The target is a bacterial inorganic pyrophosphatase, an enzyme that hydrolyses pyrophosphate to phosphate. The binding site lies mainly along a helix near its C-terminus, with a neighbouring strand and several loops at the edges. All structures and outcomes here come from computation, and none has been measured in an experiment.

Target sequence: MSYTQNLYFLPSGTVDKFNVIIEIPHGSQNKYELDAKTGALFLDRVLYGAAFYPGNYGFIPSTKAEDGDAADVIVYMTNSVPPCTVVPCRALGIMKMEDSGDLDSKIIAVPVDDPYFNDIQDIQDLPSHKIKELSDFFENMQKFKKGVWVKNVNKILGVGDKAEAQTEIARYLNNYTEYKE

Starting binder, a 63-residue minibinder: DEKYRRLKRFFVSLDLALLLTIQALQQEGADPKLIKAFQTAEKPVKPFSSMSPDQLKEYFESQ

Co-folded model of the target and the binder:
Amino acid sequence: MSYTQNLYFLPSGTVDKFNVIIEIPHGSQNKYELDAKTGALFLDRVLYGAAFYPGNYGFIPSTKAEDGDAADVIVYMTNSVPPCTVVPCRALGIMKMEDSGDLDSKIIAVPVDDPYFNDIQDIQDLPSHKIKELSDFFENMQKFKKGVWVKNVNKILGVGDKAEAQTEIARYLNNYTEYKE
Amino acid sequence: DEKYRRLKRFFVSLDLALLLTIQALQQEGADPKLIKAFQTAEKPVKPFSSMSPDQLKEYFESQ
Repeated sequence: MSYTQNLYFLPSGTVDKFNVIIEIPHGSQNKYELDAKTGALFLDRVLYGAAFYPGNYGFIPSTKAEDGDAADVIVYMTNSVPPCTVVPCRALGIMKMEDSGDLDSKIIAVPVDDPYFNDIQDIQDLPSHKIKELSDFFENMQKFKKGVWVKNVNKILGVGDKAEAQTEIARYLNNYTEYKE
Repeated sequence: DEKYRRLKRFFVSLDLALLLTIQALQQEGADPKLIKAFQTAEKPVKPFSSMSPDQLKEYFESQ
């Protein structure tokens, strides 16, 4: 394990309890990305607008979403965490969206154990404004890019509940296994 | 429409059950032919579990 401590290849967990590698802390304008080849955390960019991540944001290691990358997750929890923190999570829901015509769904999750979030079990238990805030963030975060107004390329298609999120997580786990065959 | 919301829930539940069954069979080292049979059975369910209730309504009422 000496030079194989790449967080991208940690075990995923299960549909009920899965690891999230946090790349971007809650409140960050910096878009960090963990590089799968090197294991280094890179600054992809500073967001051009006044846009700040509304939760801790990362991915489920050892998964393969429809776009070929690991499944993306936003984690609502009490505090921000440093980049590269592993947070064991459970699903609440899924925000379905298109990024430039491609499906780009985001799992909405909470830690398995955060005393301020332990009563939240499904998407309806979140304050509805959290979902509106998240939708607004994703719709607008790329609107001002490289000093130029671009047409909004993100479209929110809808928000699914825990069962829909778990179904997609299970699919992402299976996709990764099929790739390694 | 309530019937398409219910139908959505059935497709999602079926899809999840198939995916979890595949995972369990893989974890237990089951016969690859059996695993492939369940993978094949899941393929036609996936598009319907991915549709919204409105998309399901449009699909089934446009036939």

The binder's first helix lays Val12, Leu16 and Leu19 along the target helix from Ala163 to Arg171, while Leu20 touches target Val15 and Gln23 hydrogen-bonds to target Ala170 and Asn174. Salt bridges join binder Lys8 to target Glu164, binder Asp15 and Glu42 to target Arg171, and binder Lys46 to target Glu66.

## Step 1: position 22

I22A ranks far lower than the starting design. Binder Ile22, in the first helix, only grazes target Asn174, yet the alanine variant cannot be placed on the target with confidence. So small a contact does not explain the loss; the isoleucine may instead support the binder's own fold.

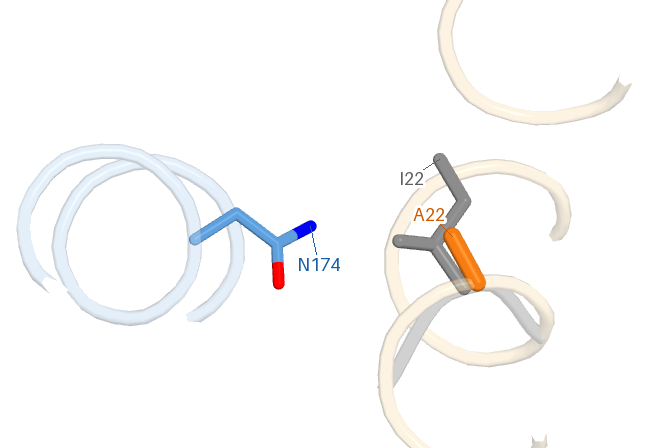
I22A near target Asn174, with the variant overlaid on the earlier pose, the old side chain gray, the new one orange and target residues blue. In every panel, a dashed line is a polar contact in that particular model; the text goes by what most predictions agree on, which may be fewer bonds.

## Step 2: position 19

L19H is predicted to impair binding severely. Binder Leu19 rests against target Thr167, Ala170 and Arg171, and its backbone hydrogen-bonds to Asn174. Histidine leaves no reliable pose, probably because a flat, polar ring fits poorly against the methyl and methylene groups of this patch.

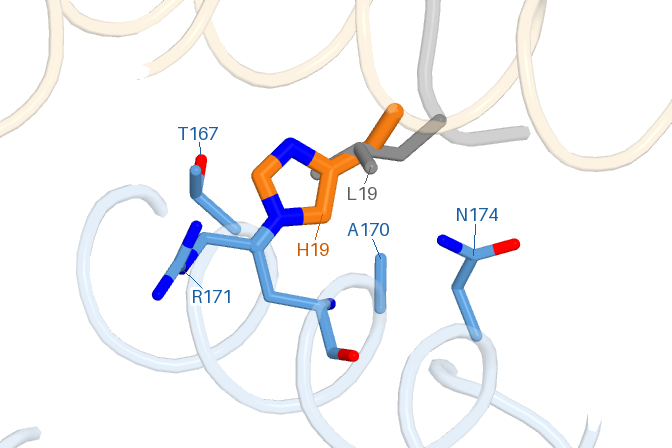
L19H beside target Thr167, Ala170, Arg171 and Asn174.

## Step 3: position 12

With V12Y, the modelled interaction gets much weaker. Binder Val12 sits against target Ala163 and Glu164, whereas the tyrosine variant has no dependable placement. A large aromatic ring may need more room than the two helices leave between them.

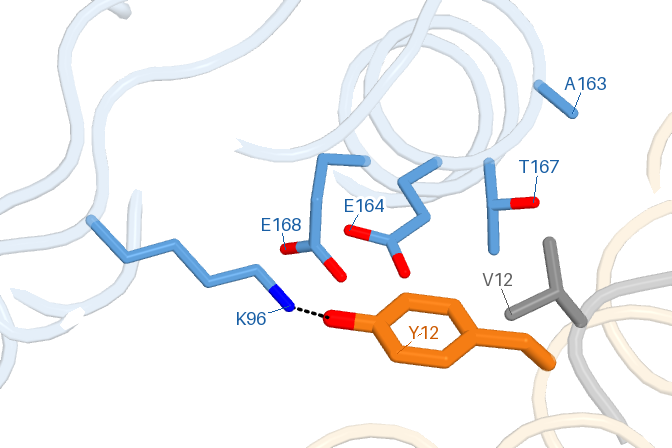
V12Y with target Lys96, Ala163, Glu164, Thr167 and Glu168.

## Step 4: positions 26 and 46

Q26R + K46M ranks far higher and becomes the best design so far. Binder Gln26 only brushed target Asn174 and Thr177. Arginine hydrogen-bonds to Asn174, lies against Thr177 and forms salt bridges with Glu178 and Glu181.

In the binder's second helix, Lys46 paired with target Glu66 but also put a positive charge close to Arg171. Methionine gives up the salt bridge and removes the like charge while still resting on Arg171. Binder Gln39 also gains a hydrogen bond to target Glu178. Either change could account for the gain, and both are carried forward.

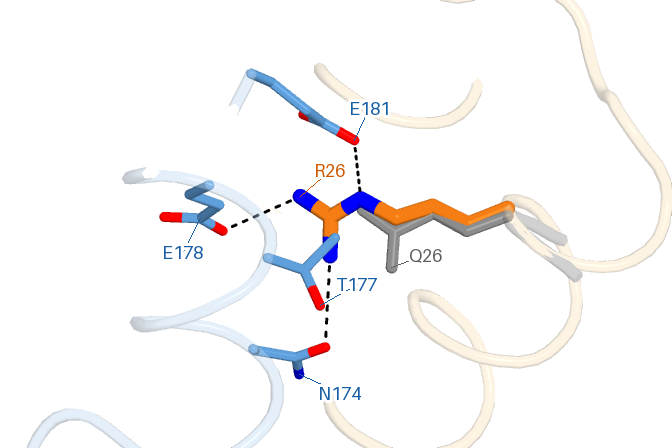
Q26R with target Asn174, Thr177, Glu178 and Glu181.

## Step 5: position 26

R26Y ranks about level with the best design so far, so Arg26 stays. Tyrosine keeps the contact with target Thr177 but loses the hydrogen bond to Asn174 and both salt bridges, and binder Gln23 loses its bond to the target's Ala170 backbone. This suggests that the salt bridges are dispensable when a broad side chain covers Thr177.

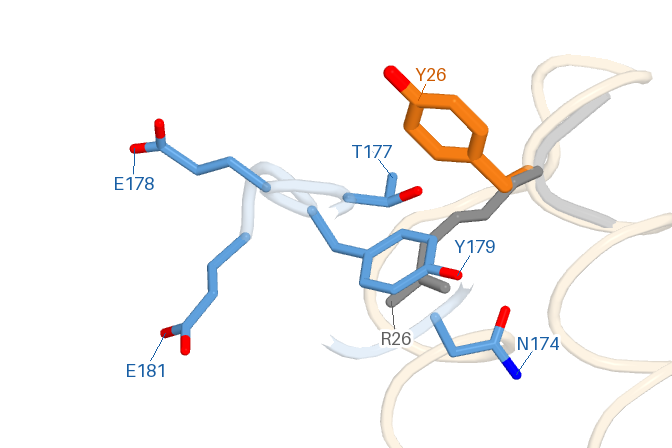
R26Y with target Asn174, Thr177, Glu178, Tyr179 and Glu181.

## Step 6: position 16

The L16V variant is expected to be a much weaker binder. Binder Leu16 contacts target Gln166 and Thr167, and with valine the pose becomes uncertain. Valine is also nonpolar, but it is shorter and less favourable in a helix, so reach and shape may both matter.

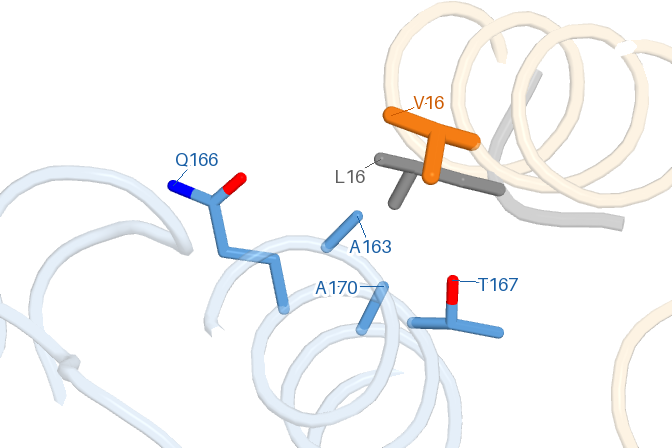
L16V with target Ala163, Gln166, Thr167 and Ala170.

## Step 7: positions 19 and 23

L19K + Q23P makes the modelled interaction far weaker. No trustworthy pose remains to show Leu19's former packing or Gln23's hydrogen bond to the target's Ala170 backbone. Lysine would bring a positive charge near target Arg171, and proline could distort the binder's first helix. Their effects cannot be separated.

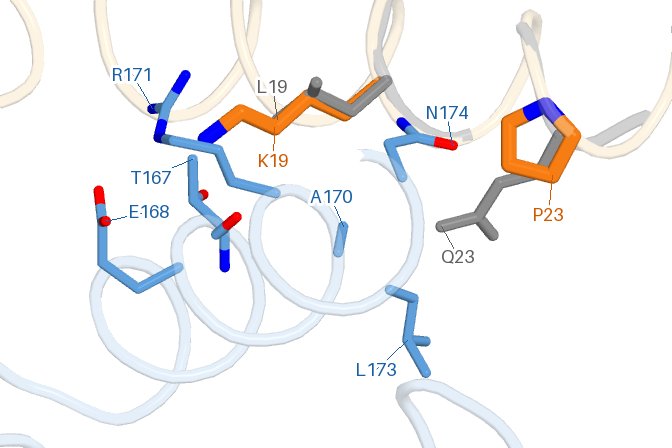
L19K + Q23P, overlaid on the earlier pose, with target Thr167, Glu168, Ala170, Arg171, Leu173 and Asn174.

## Step 8: position 16

L16E ranks far below the best design so far. Leucine's contacts with target Gln166 and Thr167 give way to an uncertain placement. Glutamate has the length that valine lacks, but partly burying its charge without a positive partner is probably costly.

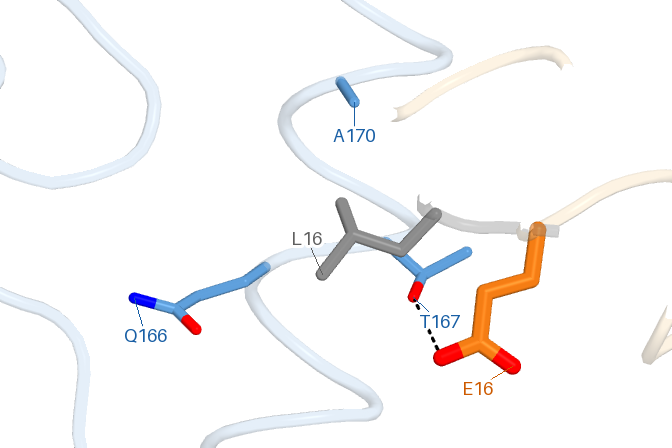
L16E with target Gln166, Thr167 and Ala170.

## Step 9: positions 16 and 50

Together, L16A + S50P are predicted to impair binding sharply. Alanine removes most of the side chain that met target Gln166 and Thr167. Proline replaces a second-helix serine that hardly reached target Lys96 and Glu168. The complex is not confidently modelled, which fits the other losses at position 16, although proline could also contribute.

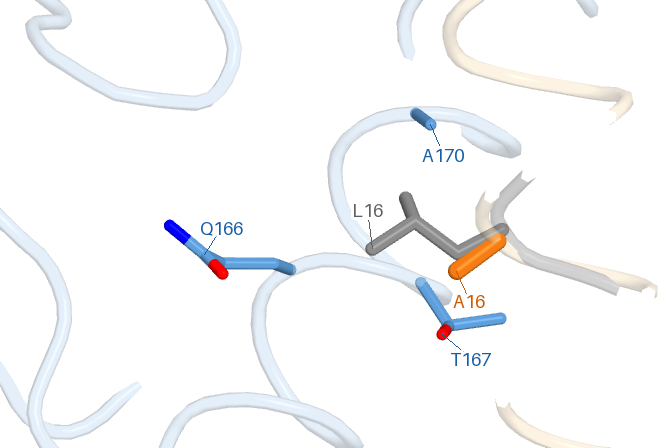
L16A with target Gln166, Thr167 and Ala170.

## Step 10: position 9

R9S leaves the ranking essentially unchanged and is not kept. In the best design so far, Arg9 of the binder's first helix forms a salt bridge with target Asp161, while serine makes no lasting target contact. The bridge appears to add little, as is common for ion pairs exposed to water.

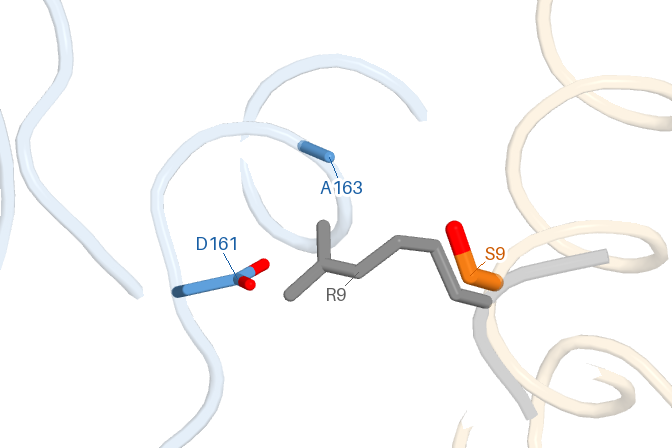
R9S near target Asp161 and Ala163.

## Step 11: position 9

With R9K, the modelled interaction is about as strong as before, and Arg9 is retained. Lysine preserves the charge but holds no consistent contact with target Asp161 or any other target residue. Like serine, it suggests that this position contributes little.

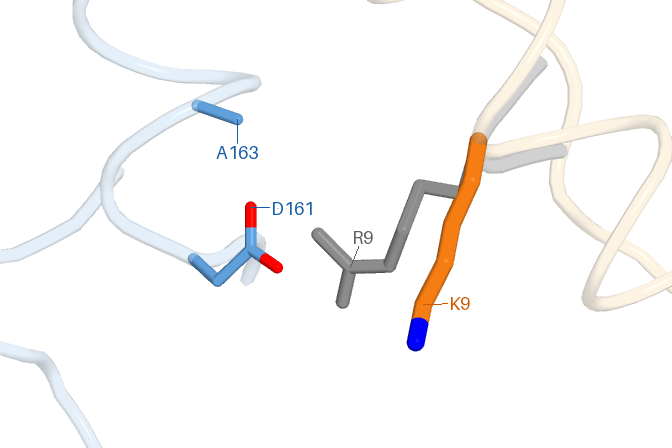
R9K near target Asp161 and Ala163.

## Step 12: position 50

S50R is predicted to improve binding and becomes the best design so far. Where serine scarcely touched target Lys96 and Glu168, the longer arginine forms salt bridges with Glu66 and Glu168. These appear to outweigh its nearness to the positive target Arg171. Target Glu66 thereby regains a partner, having lost binder Lys46 in step 4.

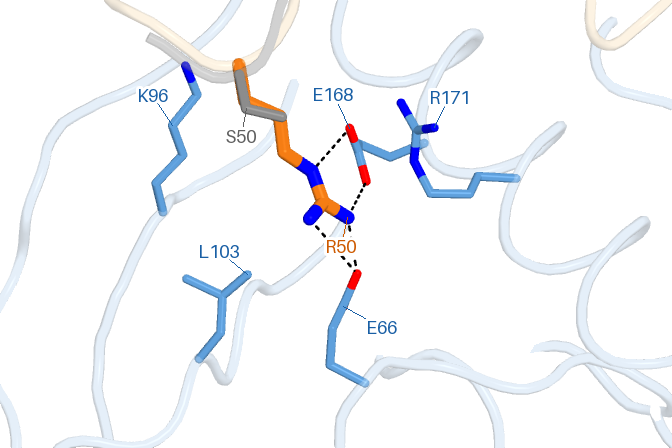
S50R with target Glu66, Lys96, Leu103, Glu168 and Arg171.

## Step 13: positions 26 and 46

R26K + M46P ranks much lower. Lysine only skims target Asn174, losing arginine's contacts with Thr177, Glu178 and Glu181. Proline loses methionine's packing on target Arg171 and may bend the binder's second helix. A new backbone hydrogen bond between binder Val12 and target Thr167 does not compensate, and neither change can be singled out.

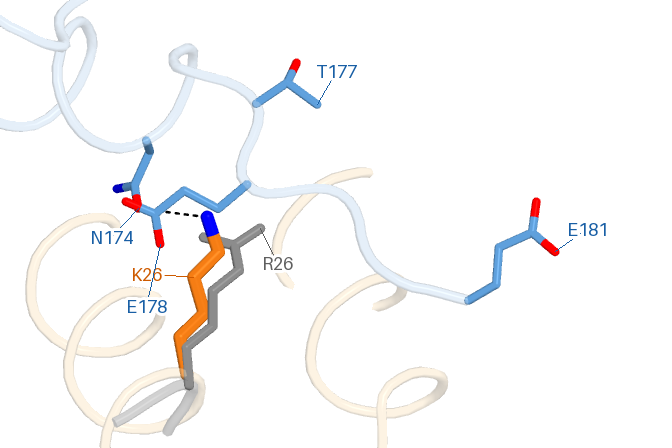
R26K with target Asn174, Thr177, Glu178 and Glu181.

## Step 14: positions 8 and 50

K8N + R50I is expected to be a far weaker binder. Binder Lys8 lay against target Glu164 and formed a salt bridge with it, despite the nearby positive Lys96; asparagine hardly reaches Glu164. Ile50 makes a backbone hydrogen bond to target Lys96 but cannot pair with Glu66 or Glu168. Losing salt bridges at both positions is a plausible cause, though each one's share is unknown.

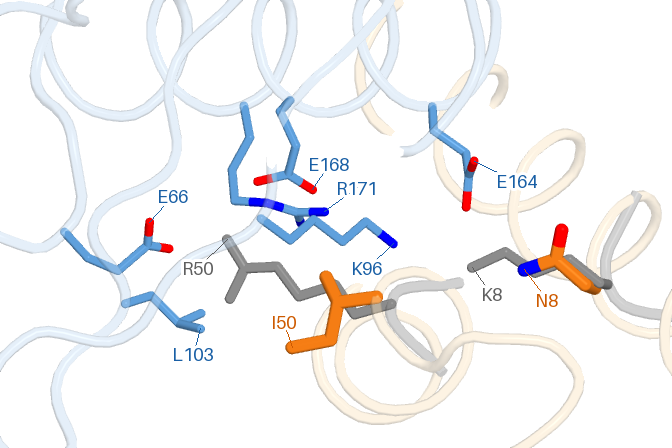
K8N + R50I with target Glu66, Lys96, Leu103, Glu164, Glu168 and Arg171.

## Step 15: positions 20 and 26

Under L20W + R26K, the modelled interaction weakens greatly. Tryptophan touches target Val15, as leucine did. Lysine hydrogen-bonds to target Thr177 and the Asn174 backbone but forms neither of arginine's salt bridges. Since Tyr26 was tolerated without those bridges, their loss alone is an unconvincing explanation. Lysine's narrower shape or tryptophan's bulk may be responsible.

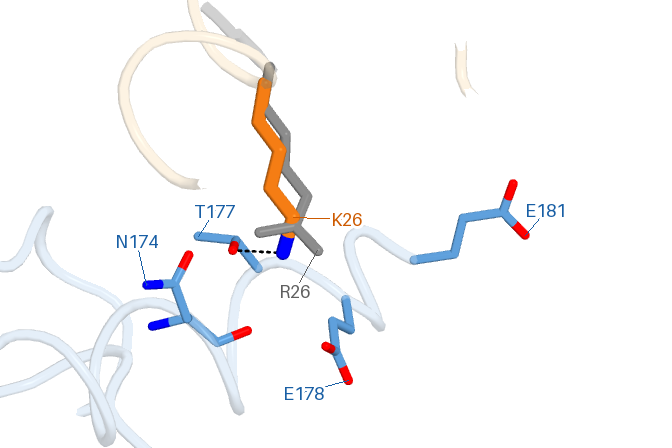
R26K with target Asn174, Thr177, Glu178 and Glu181.

## Step 16: positions 12 and 46

V12I + M46V ranks lower, though by less than the other losses. Ile12 still meets target Ala163 and Glu164, and Val46 still meets Arg171. Binder Leu19 gains packing on target Asn174 and binder Arg50 on Arg171, while binder Lys8 stops packing against Glu164. These shifts do not clearly explain the decline, and neither change is kept.

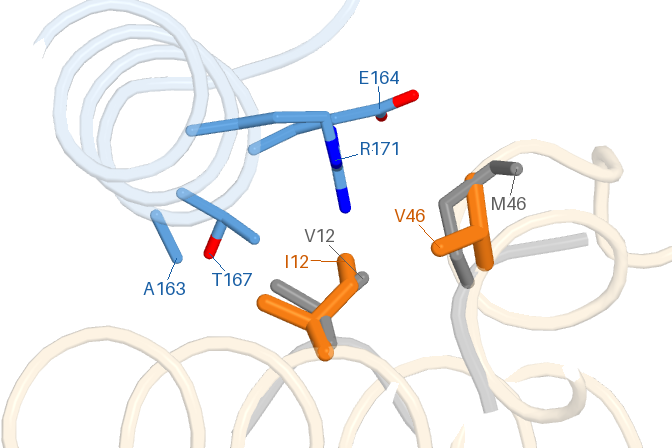
V12I + M46V with target Ala163, Glu164, Thr167 and Arg171.

## The final design

The best design overall comes from step 12 and carries Q26R + K46M + S50R. It ranks far higher than the start, and its interface is predicted with confidence.

Final binder: DEKYRRLKRFFVSLDLALLLTIQALRQEGADPKLIKAFQTAEKPVMPFSRMSPDQLKEYFESQ

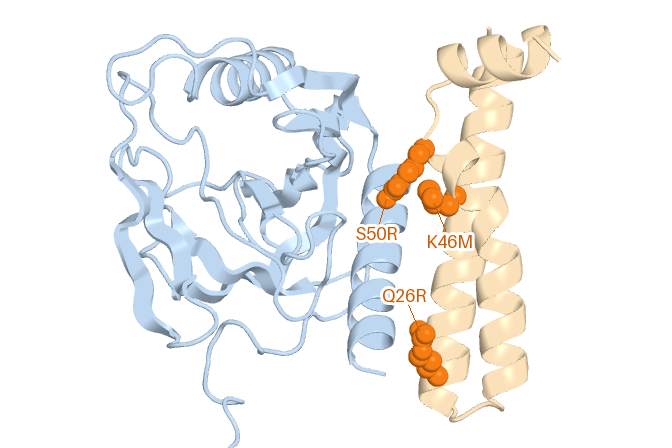
The whole final complex, with the target pale blue, the binder pale orange and side chains that differ from the start as orange spheres.

## What the target wants from a binder

The predictions favor a closely fitted nonpolar strip on the binder's first helix: a small valine at 12 against target Ala163 and Glu164, and leucines at 16 and 19 against Thr167, Ala170 and Arg171. They also favor keeping Ile22, despite its minimal target contact.

Around that strip, they favor arginine at binder position 50, pairing with target Glu66 and Glu168, and arginine or tyrosine at 26, covering target Thr177. Methionine at 46 suits the approach to target Arg171, though it was introduced only alongside Arg26. Binder Asp15 and Glu42, which pair with Arg171, were never varied, and Lys8 was never changed alone. Position 9 tolerates serine or lysine.

The changes to avoid are a large aromatic at 12, a shorter or acidic side chain at 16, histidine at 19 and alanine at 22. Helix prolines and lysine at 19 or 26 also appear only in much lower-ranked designs, but always with a second change, so the case against them is less direct.